User: How does this starting nanobody sit on its target, GDP-mannose 4,6-dehydratase from a Chloroflexota bacterium?

Target sequence, possibly just one domain: MTEKFLVTGGAGFTGSHLCEKLVHNGHHVVAIDDLSTGRLENIQHLRPLPNFQFVRETITNLQVLDHLTSEADIVVHR

Starting nanobody: QVQLVESGGGLVQAGGSLRLSCAASGISVSLLVVAWYRQDPGKQRALVARIYIDGSTRYDDSVKGRFTISRDNAKNTVHLQMNSLKPEDTAVYYCNAIDTDTVDYYWGQGTQVTVSS

Predicted structure:
């Protein structure tokens, strides 16, 4: 069963591991992170995969967050 | 250990109603995104209804206006009220829960719903 996940803080340590788990289980994942504490290297291996997308943006940008949330089946906050 | 146990399935005539229950143990349903899925033989499970931690809900278009998902935190259960049942609603219904902290999925064993014409 395939679902669409939005992971906030997805380039952080725990967030990137959750993204990894979800992608390898066949789910579509959008990670949003402004890279203030997250690190791009944590998700570099996921970025080429067709079921992973990274959005560099702050979660305080409510227009972007609301849009991504509306397209997601599940939101995970990190 | 987290367990989900479905109940409330059975045989009902078209136009009738059933109320499915999903009882959780080992975790509070208030911490979970809970959904009902249906499965036809040989097919993948398909989403019927979902209730989020904040209480918002989503429904498959085919059940909107007929089915209602709800959470009862005191009984640690999630329900699916199924009204105006049609023969095409016949399927095995599964309770699913997702712990958003761990992204662990939990599934019940399923309950059969059969709607006769």

Advisor: Every structure and binding verdict here comes from computation, not measurement. Numbering runs sequentially along each chain.

CDR3 supplies much of the interface. Its V103 rests on the target's helical L18 and L22, while D104 forms a salt bridge with target K21 and T102 hydrogen-bonds to that lysine through backbone. Binder I98 lies against target I74, Y105 against M1 and F5, and D101 pairs with R78.

From CDR2, R50 forms a salt bridge with target E3 and touches I74, while Y52 and R58 hydrogen-bond to the backbone of target D73 and A72, respectively. Framework Y37 and W107 cover target M1, with Y37 also bonding to E3.

User: What happens with D101→E, T102→P and Y105→F in CDR3?

Advisor: The mutant is a large predicted loss, so the start remains the working design. No reliable pose emerges. Proline restricts the backbone where T102 bonded to target K21, glutamate lengthens the partner of target R78, and phenylalanine removes a hydroxyl near target M1 and F5. Their effects can't be separated here.

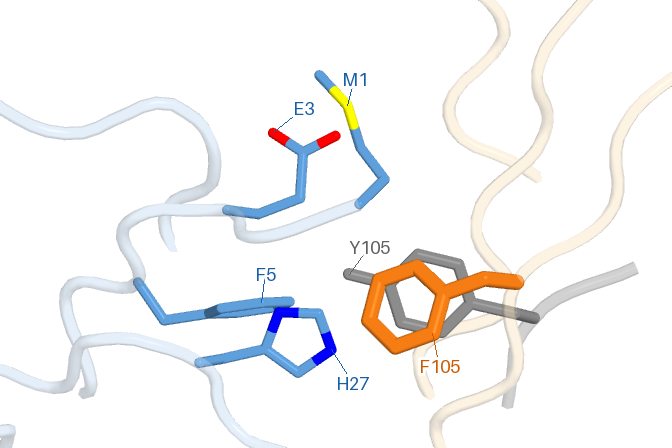
Y105→F beside target M1, E3, F5 and H27, with the old side chain gray, the new one orange and target residues blue. Throughout, dashed lines are the polar contacts of just the one model drawn; only those that persist from model to model count as bonds in the text.

User: How about Y52→R in CDR2?

Advisor: It ranks far lower, and its placement is uncertain. Tyrosine bonded to the backbone of target D73. Arginine might seem a good match near an aspartate, but its flexible chain may not reproduce a bond positioned by a rigid ring.

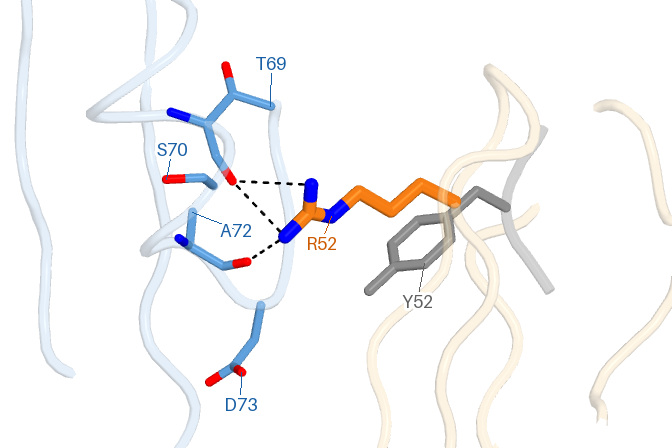
Y52→R near target T69, S70, A72 and D73.

User: And R50→M with R58→S?

Advisor: The pair underperforms badly in silico and has no dependable pose. Methionine cannot replace R50's salt bridge to target E3, and serine is probably too short for R58's bond to target A72. Either could contribute.

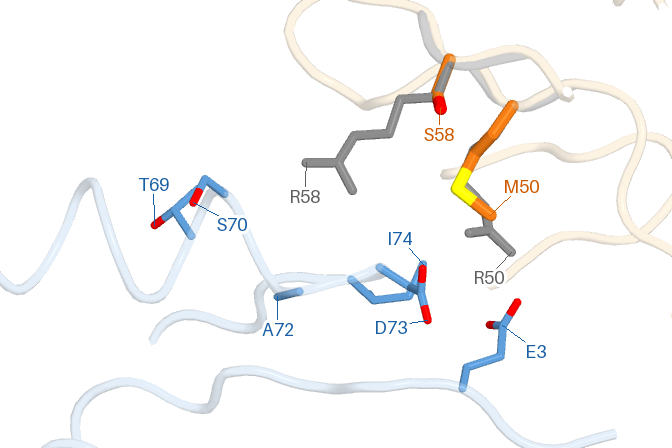
R50→M and R58→S laid onto the earlier pose, near target E3, A72, D73 and I74.

User: What about S28→A, R58→V and I98→V?

Advisor: This is a large predicted gain, and the mutant becomes the working design. Position 28 in CDR1 has no stable target contact before or after. V58 gives up the bond to target A72, so that bond looks dispensable, and the smaller V98 still lies against target I74. These contacts don't explain the gain or single out a swap.

In this design, binder Y105 lies against target M1, E3, F5 and H27 and hydrogen-bonds to E3.

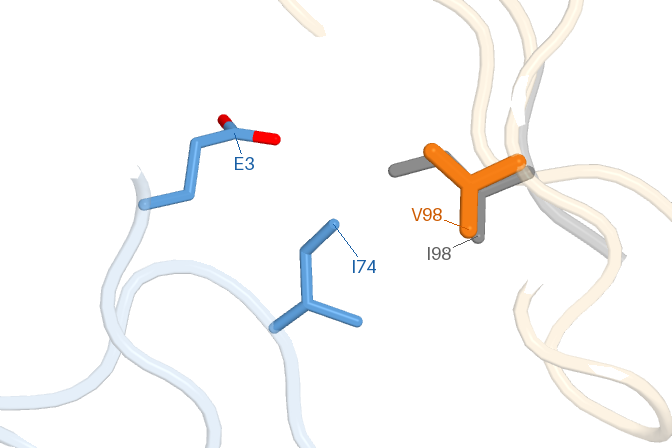
I98→V beside target E3 and I74.

User: From there, what do V98→L and Y105→W do?

Advisor: They are expected to hurt severely, and the mutant can't be placed with confidence. Both enlarge a contact residue, one against target I74 and one against the patch around target F5. Crowding is plausible, and tryptophan also lacks the hydroxyl that tyrosine offers target E3.

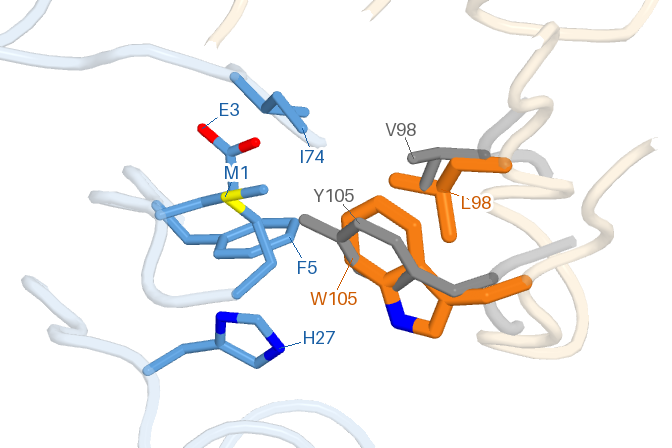
V98→L and Y105→W among target M1, E3, F5, H27 and I74.

User: What does R50→Y do alone?

Advisor: It ranks far below the working design, with no trustworthy pose. Tyrosine can donate a hydrogen bond but has no positive charge to pair with target E3. This lone swap suggests that arginine's salt bridge matters.

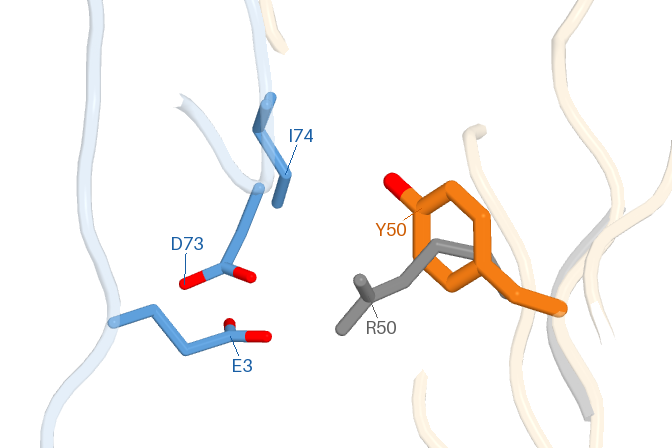
R50→Y laid onto the earlier pose, near target E3, D73 and I74.

User: And D104→G in CDR3?

Advisor: A large predicted loss follows, and the binding position is unresolved. Glycine removes the carboxylate that paired with target K21 and makes the backbone more flexible. The cost could come from the missing salt bridge, a looser loop or both.

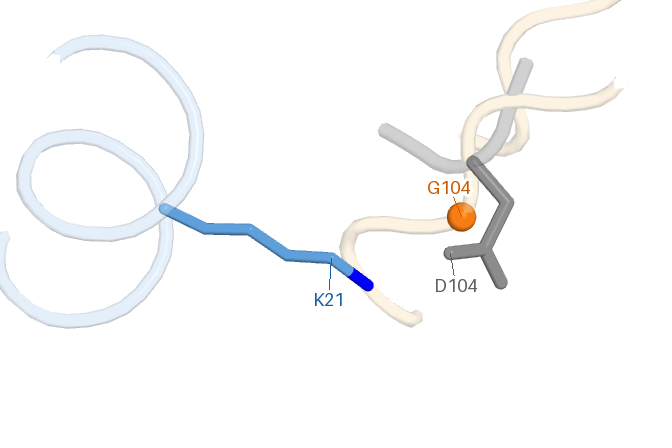
D104→G beside target K21.

User: How does R50→K with Y52→V fare?

Advisor: It underperforms heavily in silico, without a convincing pose. Lysine keeps the charge facing target E3 but lacks arginine's broad hydrogen-bonding head. Valine has no side-chain donor for the backbone of target D73. With both changed, lysine's own effect is unknown.

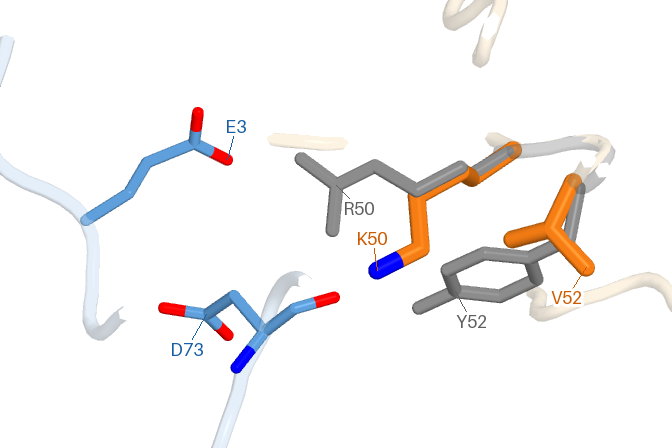
R50→K and Y52→V laid onto the earlier pose, near target E3 and D73.

User: What about T100→S and Y105→K?

Advisor: The combination is expected to hurt greatly, and no firm pose is found. T100 only grazed target I74, V75, V76 and R78, whereas Y105 made substantial contact. Lysine could in principle pair with target E3, but it lacks a flat ring to lay against M1, F5 and H27. That is a plausible cause, though serine may contribute.

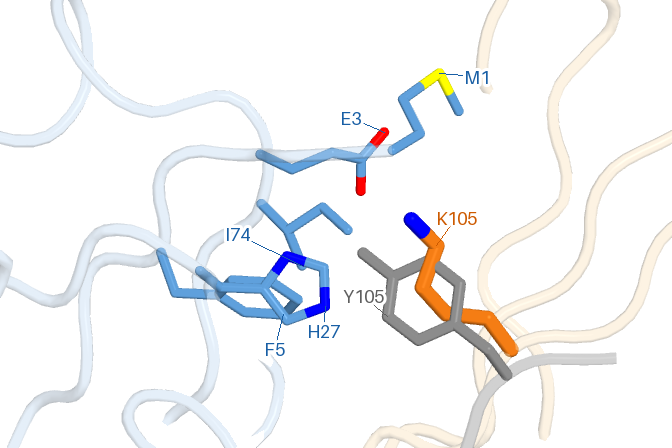
Y105→K among target M1, E3, F5, H27 and I74.

User: What does L32→F in CDR1 do?

Advisor: It ranks higher and is carried into the working design. Neither leucine nor phenylalanine makes lasting contact with the target, so the contacts offer no explanation. The ring might support the nanobody's own loops, but that is conjecture.

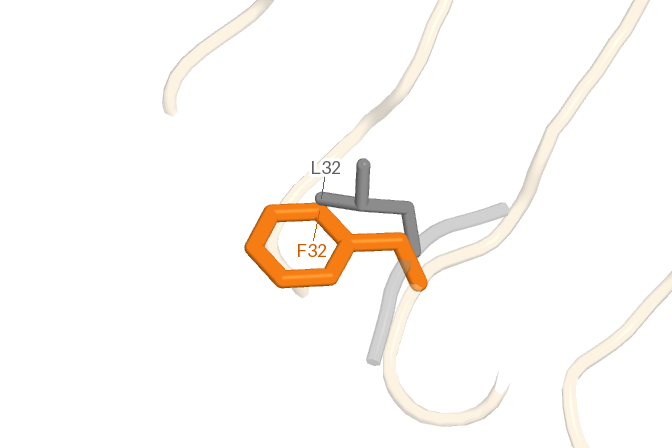
L32→F, with no target residue close enough to draw.

User: And T100→D?

Advisor: The swap brings a large predicted loss. Threonine's light touch along target I74, V75, V76 and R78 shrinks to a brush with V76. Elsewhere, binder R50 gains a salt bridge to target D73 and binder D101 one to R78, while binder V103 picks up target F5 and leaves K21.

Placing a charge beside a hydrophobic strand may be costly and may shift the loop. Added salt bridges don't guarantee better predicted binding.

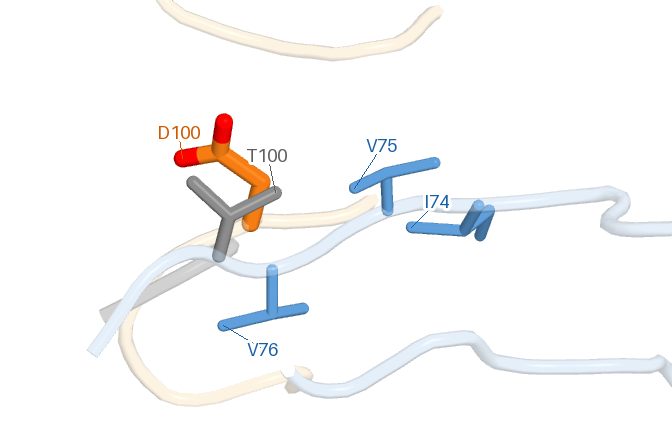
T100→D beside target I74, V75 and V76.

User: How do T100→V, D101→S and Y105→D work together?

Advisor: They rank much lower, with no credible pose. Valine is close to threonine in shape, and serine could in principle keep D101's backbone bond to target R78. Aspartate at 105 removes the ring and puts a negative charge near target E3, making it the likeliest culprit, though it isn't isolated.

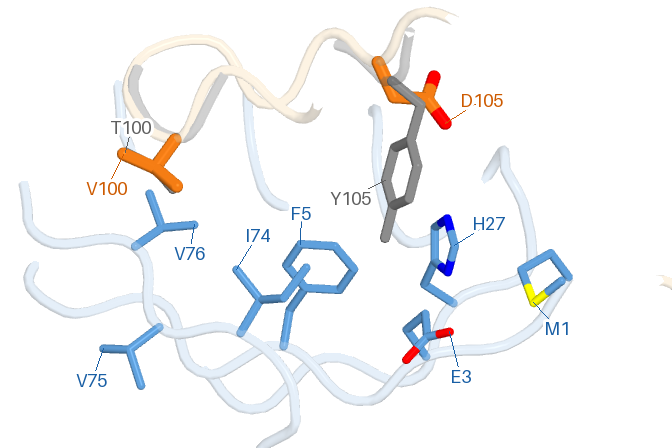
T100→V and Y105→D near target M1, E3, F5, H27, I74, V75 and V76.

User: What about D101→I by itself?

Advisor: It is expected to hurt substantially. The backbone hydrogen bond to target R78 disappears, and isoleucine only skims target L18. A branched, greasy side chain may suit this loop position poorly where an acidic one is tolerated.

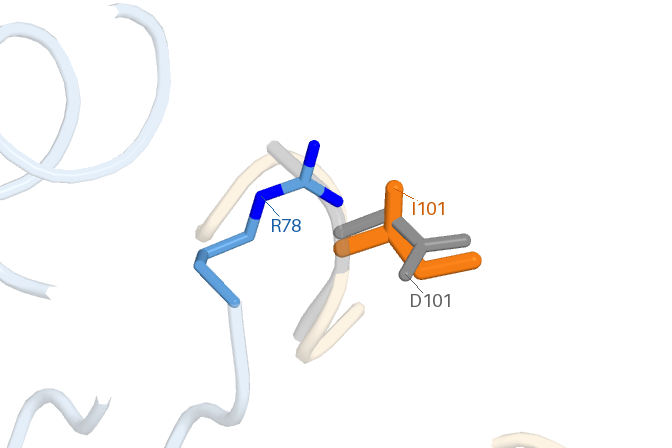
D101→I near target R78.

User: And R50→K, D101→E and Y105→F?

Advisor: In silico, this mutant underperforms by a wide margin and has no well-defined pose. Each swap looks conservative, yet lysine reshapes the partner of target E3, phenylalanine removes the hydroxyl that bonds to that same glutamate, and E101 lengthens the side chain near target R78. Disturbing E3 from both sides may be the trouble.

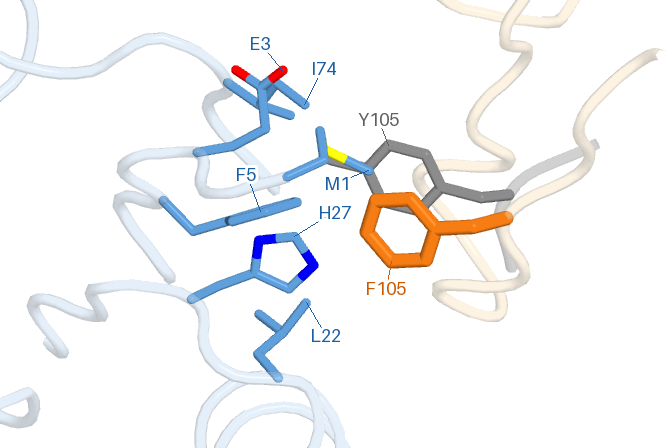
Y105→F among target M1, E3, F5, L22, H27 and I74.

User: What does Y105→W do alone?

Advisor: It produces a large predicted loss. Tryptophan still lies against target M1, E3, F5 and H27, but the hydrogen bond to E3 is gone. Aromatic packing alone therefore seems insufficient, though the extra bulk may also matter. This swap could account for the earlier result with V98→L, leaving leucine's effect unknown.

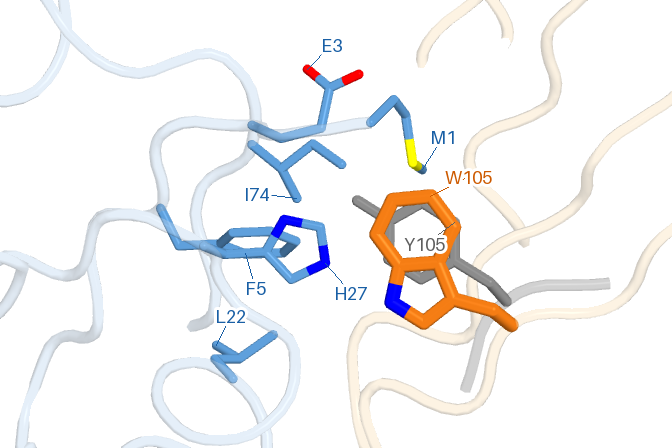
Y105→W among target M1, E3, F5, L22, H27 and I74.

User: How about V34→T in CDR1 with D101→E?

Advisor: The pair outperforms the working design in silico and replaces it. Position 34 makes no consistent target contact either way. E101 loses the backbone bond to target R78 and only brushes L18, so the contacts don't explain the gain, and neither swap can take the credit.

Isoleucine at 101 lost the same bond and ranked far lower, which suggests the bond alone isn't decisive. Keeping an acidic side chain may matter more, or T34 may compensate.

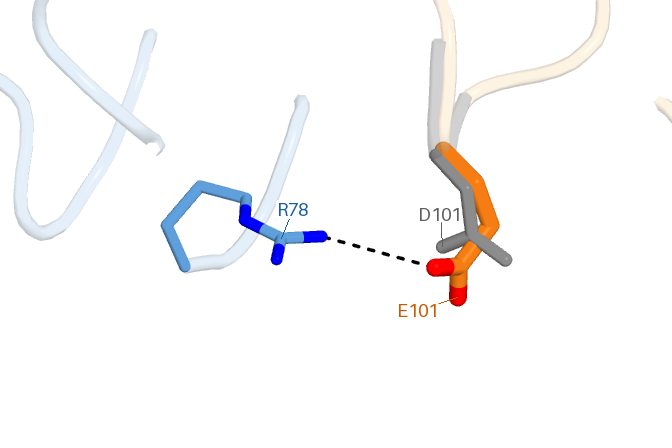
D101→E near target R78.

User: What happens with V98→E, V103→F and Y105→F?

Advisor: The mutant ranks far lower, and its pose is unreliable. Glutamate brings charge against hydrophobic target I74, F103 adds bulk where valine fitted against target K21 and L22, and F105 cannot offer a hydroxyl to target E3. Any of these could be responsible.

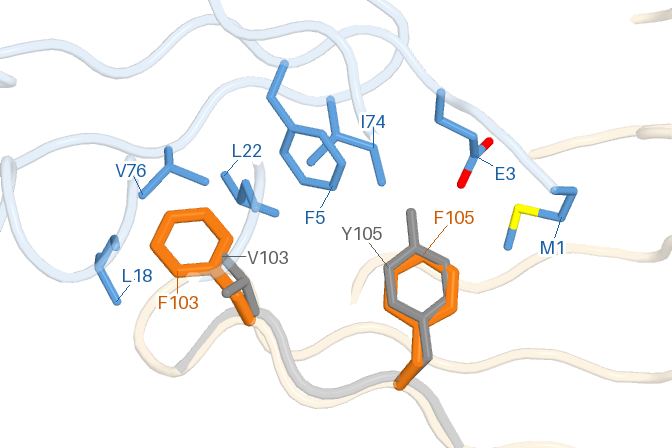
V103→F and Y105→F laid onto the earlier pose, near target M1, E3, F5, L18, L22, I74 and V76.

User: And Y52→I with V103→I?

Advisor: Together they are expected to hurt sharply, and no secure placement emerges. I52 cannot make tyrosine's bond to the backbone of target D73, while I103 adds a carbon against target K21 and L22. The earlier lone swap at 52 makes that position suspect, but it doesn't clear I103.

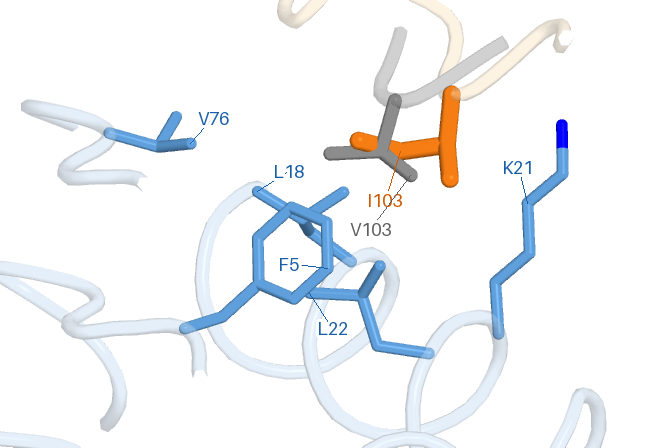
V103→I among target F5, L18, K21, L22 and V76.

User: Which design comes out best, and what does this target want?

Advisor: The best carries S28→A, L32→F, V34→T, R58→V, I98→V and D101→E. It ranks far higher than the start and has a confidently predicted interface.

Final nanobody: QVQLVESGGGLVQAGGSLRLSCAASGIAVSLFVTAWYRQDPGKQRALVARIYIDGSTVYDDSVKGRFTISRDNAKNTVHLQMNSLKPEDTAVYYCNAVDTETVDYYWGQGTQVTVSS

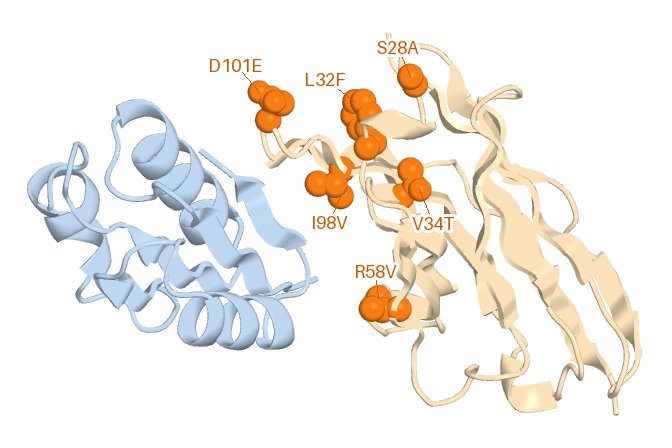
The final complex, with the target pale blue, the binder pale orange and side chains that differ from the start as orange spheres.

The predictions favor surrounding target E3 with polar partners: binder R50 for a salt bridge, and Y37 and Y105 for hydrogen bonds. Tyrosine suits 105 because it also covers target M1, F5 and H27, with binder W107 joining it on M1. Binder Y52 holds the backbone of target D73. At target K21, the favored arrangement is an aspartate at binder 104 and a backbone bond from T102.

Compact valines at binder 98 and 103 fit against target I74 and against K21 and L22, respectively, although alternatives were only tried in combinations. Threonine at 100 and an acidic residue at 101 are the best-supported choices there. Binder 58 need not touch the target, and CDR1 can affect predicted binding without steady contact.

The predictions argue against aspartate at 100, isoleucine at 101, glycine at 104, and replacing R50, Y52 or Y105, even with a similar-looking residue.